# Interface substitutions in a minibinder for a bacterial tagatose-bisphosphate aldolase

The starting design was a helical minibinder of 69 residues, modelled with its first two helices against a bacterial tagatose-bisphosphate aldolase, or possibly one domain of it. All structures and effects on binding were computed predictions, not measurements.

Target sequence: MKSMDIIYKKQRLALTRFWGDNRLCLRATEPEQKEMPKMQFVGGYPNEWYIFIDDLTDEEKSEITDIYGNSIRIQEFDI

Starting binder sequence: SDEEEKKRIQRLFAAIFSAIKKGKKGAIKALNALLEAINAFLEADDEEEEKKVRKKLDKASKILEEVLN

Computed backbone of the complex, before any changes:
């Protein structure tokens, strides 16, 4: 299954399709739940945490960035 | 190819994010169009589906161009 890494709430999550209904979601193995109250544990197989994109507001969606968008100063010094 | 489309998606993310930070009206519409293209990209496994991905990316790009102009 294809996925793309993104940054949401300063965490690297996988942007992927949810198994079973193909809805777009953010997937995490060990999320910091306090920063992401819409993160849900989906029991069964596999057992991981999800945020469904359809549950996000437009403002919340705008906080999704690629892995380069949040670290301009750090990227300048890490290279 | 998948790598070429990933790079295009990354560039669109960056450009749309910049437009949102600048307060450009309609930049959210471009973001939603990009998310639809990504959904299609994550499922695409043949030539016909890849054509649909390119069309959706073209749509997101066009919305962004209108926002910036």
């Amino acid at each position: 299954m294809k996925s793309m890494d993104i940054i949401y709430k300063k965490q690297r999550l996988a942007l992927t399709r949810f198994w079973g209904d193909n809805r777009l979601c953010l997937r995490a193995t060990e999320p910091e739940q306090k920063e992401m109250p819409k993160m849900q544990f989906v029991g069964g197989y596999p057992n991981e945490w999800y945020i469904f994109i359809d549950d996000l507001t437009d403002e919340e969606k705008s906080e999704i960035t690629d892995i380069y968008g949040n670290s301009i100063r750090i990227q300048e010094f890490d290279i | 190819s998948d790598e070429e489309e990933k790079k295009r998606i990354q560039r669109l993310f960056a450009a749309i994010f910049s437009a949102i930070k600048k307060g450009k009206k309609g930049a959210i519409k471009a973001l939603n169009a990009l998310l639809e293209a990504i959904n299609a990209f994550l499922e695409a496994d043949d030539e016909e589906e890849e054509k649909k991905v390119r069309k959706k990316l073209d749509k997101a790009s066009k919305i962004l161009e209108e926002v910036l102009n």

Helix 1 ran from the target's K2 and M4 to its S62, I64 and T65. Helix 2 lay across the target's D58 and K61, then over strand residues L15 to R17 and L24, ending beside K2. Each variant was built on the best design so far, termed the baseline. All substitutions were in the binder.

## Helix 1 beside the target's S62 and T65

I20Q replaced an isoleucine that rested against the target's S62. Given this substitution, the variant was expected to surpass the starting design in binding. Q20 kept the contact, and the binder's Q10 now met the target's D66. A polar amide may suit a serine neighbour better than a hydrocarbon does. I20Q entered the baseline.

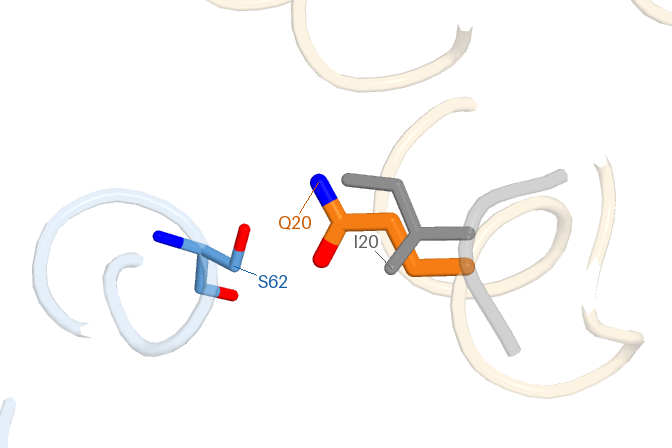
I20Q beside the target's S62, with the old side chain in gray, the new one in orange and target residues in blue. Each close-up shows one of several predicted models, with close polar atoms joined by dashes; the discussion ignores those that don't recur across predictions.

F17H changed the ring lying against the target's T65. After this substitution, the binder was predicted to bind about as before, and the baseline stood. H17 still met T65, although the binder's F13 no longer did. The site apparently tolerated a smaller, more polar ring.

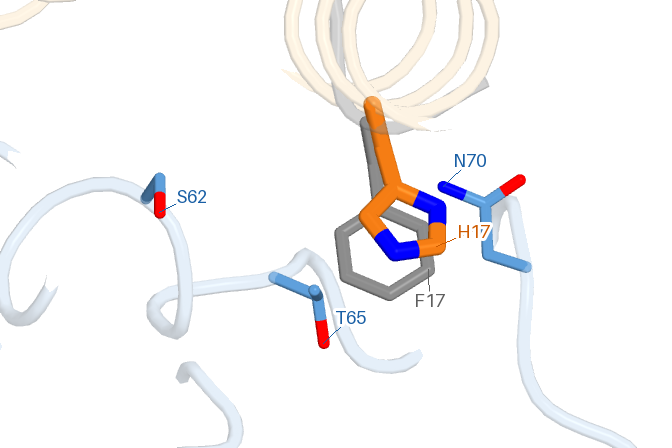
F17H with the target's S62, T65 and N70.

## Contacts across both helices

F13V/L42R altered a phenylalanine touching the target's I6, I64, T65 and D66, and a leucine touching its K2, S3, T16 and R17. Benchmarked against the baseline, this variant ranked far lower for predicted binding and was set aside. It could not be placed reliably on the target. Valine has less reach, and arginine may have been repelled by K2 and R17, but these effects could not be separated.

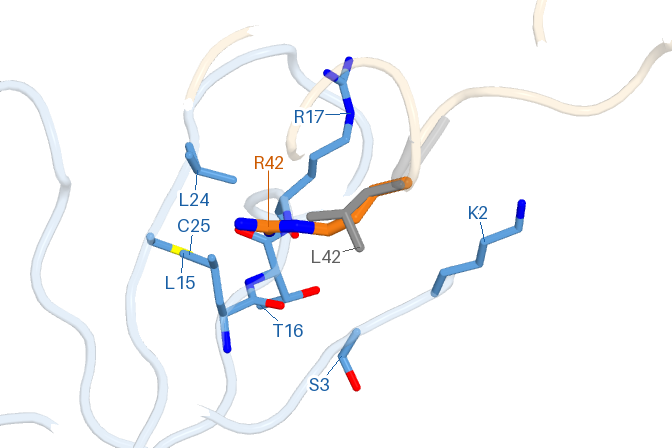
L42R near the target's K2, S3, T16 and R17, with the variant overlaid on the earlier design's pose.

L42G/E43L changed the same leucine and the adjacent glutamate, which formed a salt bridge with the target's R17. Were this pair adopted, the target was predicted to be held far more weakly, so it was dropped. No dependable binding arrangement emerged. Loss of the leucine side chain, loss of the charge and glycine's poor helix propensity could each have contributed.

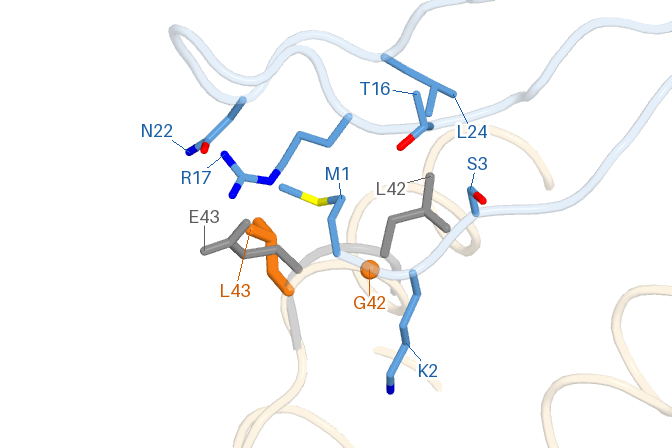
L42G/E43L with the target's K2, S3, T16, R17 and N22.

L31F enlarged a side chain in contact with the target's K61. In simulations of the complex, the variant was predicted to bind about as favorably as the baseline, which was retained. F31 reached the target's I64 as well as K61, while the binder's Q10 lost D66. There seemed to be room for a ring but little benefit.

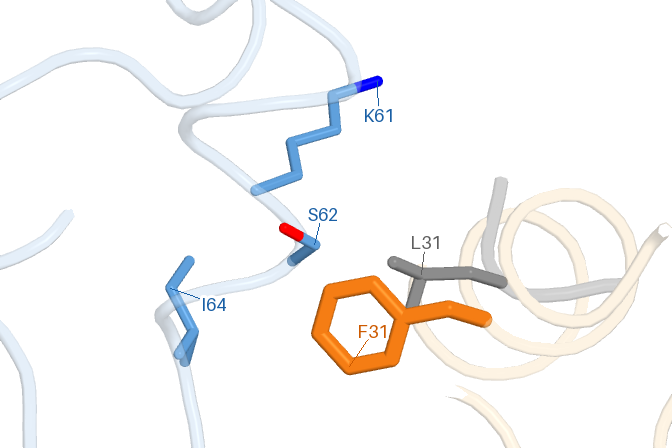
L31F with the target's K61, S62 and I64.

D2E lengthened the acid that formed a salt bridge with the target's K2. The variant was expected to roughly equal the baseline in binding and was not kept. E2 only grazed K2, and the binder's Q10 again left D66, suggesting that neither interaction mattered much.

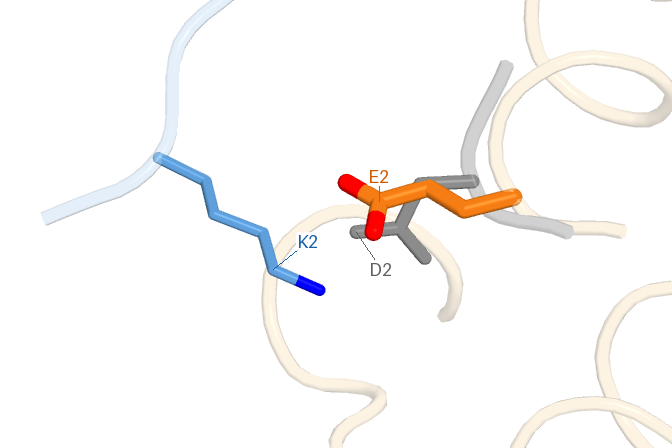
D2E beside the target's K2.

F13Y added a hydroxyl to the ring touching the target's I6, I64, T65 and D66. After this substitution, the binder was predicted to bind more loosely, so phenylalanine stayed. Y13 lost I6 and merely brushed the others. The binder's Q10 lost D66, and its Q20 exchanged packing for a hydrogen bond with S62. The longer, more polar side chain probably fitted this partly hydrophobic patch poorly.

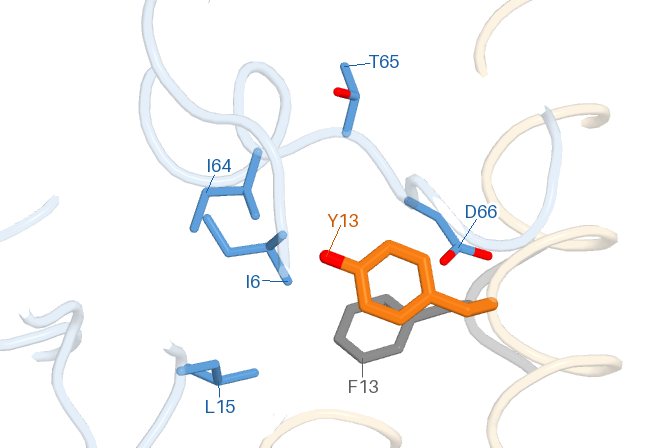
F13Y with the target's I6, L15, I64, T65 and D66.

L42Q placed an amide where leucine met the target's K2, S3, T16 and R17. Against the baseline, it ranked lower for predicted binding and was rejected. Q42 made no lasting contact with the target, and the binder's E43 lost its salt bridge to R17. Leucine probably packed against the nonpolar portions of these polar residues and helped position its neighbour.

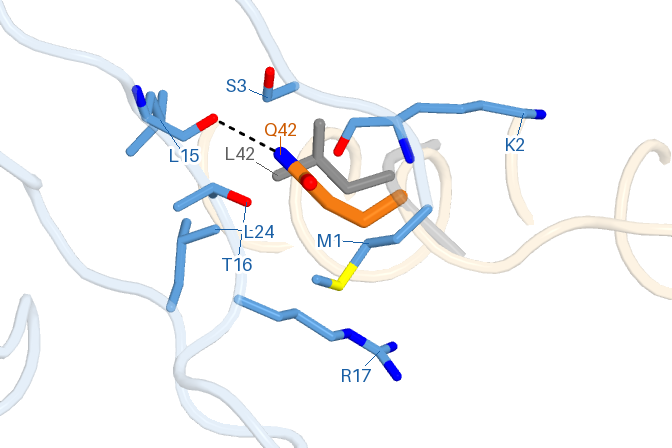
L42Q with the target's K2, S3, L15, T16 and R17.

## Around the target's M4 and R17

K6H replaced a lysine that only skimmed the target's S3 and M4. With histidine there, the target was predicted to be held about equally tightly, and the baseline was unchanged. H6 made only marginal contact with M4, and the binder's Q10 lost D66. Removing the lysine alone thus appeared to offer little.

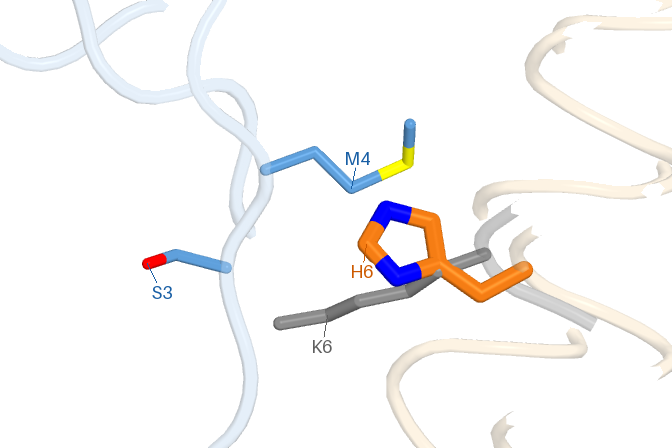
K6H beside the target's S3 and M4.

K6E/N39S reversed the charge of that lysine and shortened an asparagine that touched the target's L24 and hydrogen-bonded to its R17 and the backbone of N22. In simulations, this variant was predicted to bind more favorably, and it became the baseline. E6 settled against the target's M4, while S39 kept the bonds to R17 but gave up N22 and L24. The binder's Q10 also reached M4 and hydrogen-bonded to the backbone of the target's D5 and I67. Closer seating of helix 1 may explain the gain, although neither substitution was tested alone.

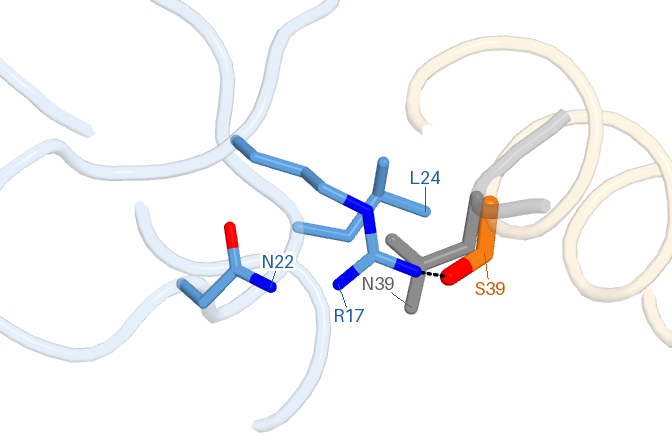
N39S with the target's R17, N22 and L24.

E43M removed an acid that, in this baseline, paired with the target's R17 and hydrogen-bonded to its N22. The variant was expected to fall short of the baseline in binding and was discarded. M43 touched both residues but formed neither polar interaction, and the binder's A14 lost the target's D66. Packing apparently could not replace the carboxylate.

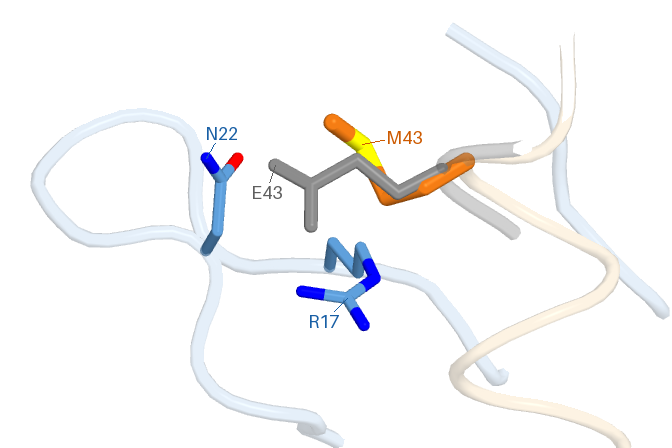
E43M with the target's R17 and N22.

E43A trimmed the same partner of R17 and N22 to a methyl group. This binder was predicted to bind more loosely, and glutamate was retained. A43 touched only R17. The binder's S39 gained the target's L24, but Q10 lost M4, D66 and its bond to D5. That long and short nonpolar replacements both fared worse pointed to the value of glutamate's charge and hydrogen bonding.

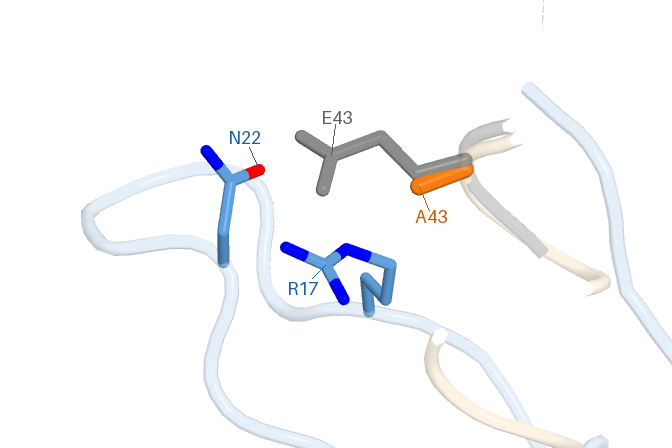
E43A with the target's R17 and N22.

## Helix 1 against the target's I64–D66 loop

A14S added a hydroxyl to an alanine lying against the target's D66. Benchmarked against the baseline, it ranked lower for predicted binding and was not adopted. S14 hydrogen-bonded to D66, but the binder's Q10 lost M4 and its bonds to the backbone of D5 and I67. The new bond may have come at the cost of better ones.

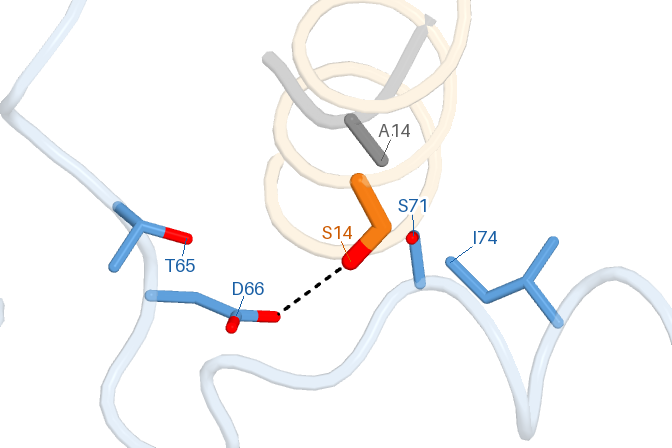
A14S with the target's T65, D66, S71 and I74.

F13H/L42M changed the phenylalanine, now touching the target's I6, L15, I64, T65 and D66, and the leucine against its K2, S3, T16 and R17. With both in place, the target was predicted to be held far more weakly, so the baseline stood. The binder's position on the target was uncertain. Histidine's polarity, methionine's flexibility or both may have been responsible.

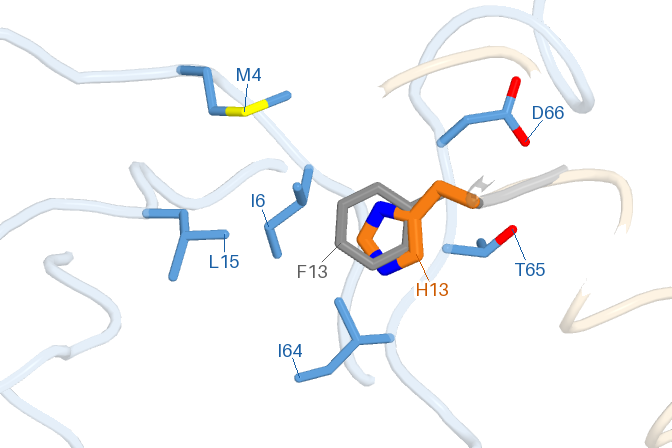
F13H near the target's I6, L15, I64, T65 and D66, with the variant overlaid on the earlier design's pose.

F13L exchanged that ring, with the same target neighbours, for a branched aliphatic side chain. In the modelled complex, the variant was predicted to bind more favorably, and it became the baseline. L13 touched only T65 and D66. The binder's Q10 gained packing with the target's I67 and S39 with its L24, while L35 lost K61. Leucine's own contacts did not explain the gain, but a more compact nonpolar residue may have let the helices settle better.

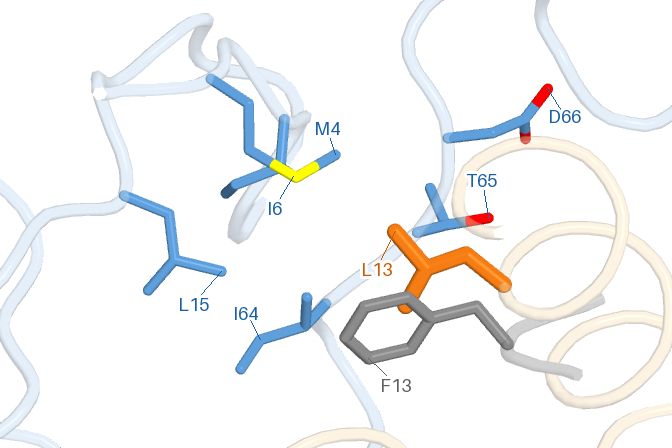
F13L with the target's I6, L15, I64, T65 and D66.

L13Y put a phenolic ring in place of the leucine contacting the target's T65 and D66. This variant was expected to fall far short of the baseline in binding, and leucine stayed. Y13 met I64 and T65, and the binder's L35 regained K61. However, the binder's E6 and Q10 lost M4, and Q10 lost its bond to D5. As with F13Y, tyrosine's bulk and hydroxyl probably disturbed the seating of helix 1.

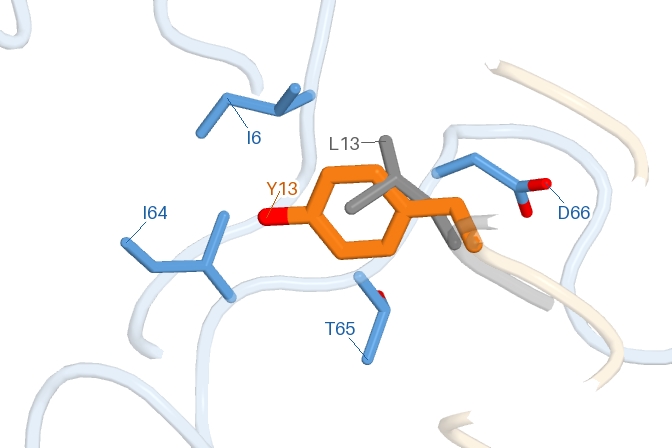
L13Y with the target's I6, I64, T65 and D66.

## What the predictions favored

The best design carried K6E/F13L/I20Q/N39S. It ranked far above the start in predicted binding, with a confidently modelled interface.

Final binder sequence: SDEEEEKRIQRLLAAIFSAQKKGKKGAIKALNALLEAISAFLEADDEEEEKKVRKKLDKASKILEEVLN

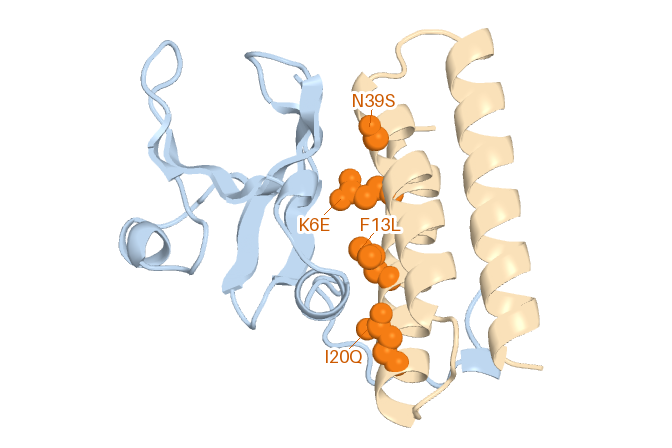
The final complex, with the target in pale blue, the binder in pale orange and side chains differing from the start as orange spheres.

On helix 1, the predictions favored leucine at position 13 against the target's T65 and D66, alanine at 14 and glutamine at 20 beside its S62. The binder's Q10 was never varied, but its bonds to the backbone of the target's D5 and I67 accompanied the better designs. On helix 2, the predictions favored leucine at 42 against the target's K2, S3 and T16, and glutamate at 43 for its R17 and N22. The binder's E6 and S39 were supported only as a pair, while positions 2, 17 and 31 tolerated the replacements tried. The substitutions to avoid were tyrosine at 13, serine at 14, glutamine at 42, nonpolar residues at 43 and, on the available evidence, changing L42 together with position 13 or 43.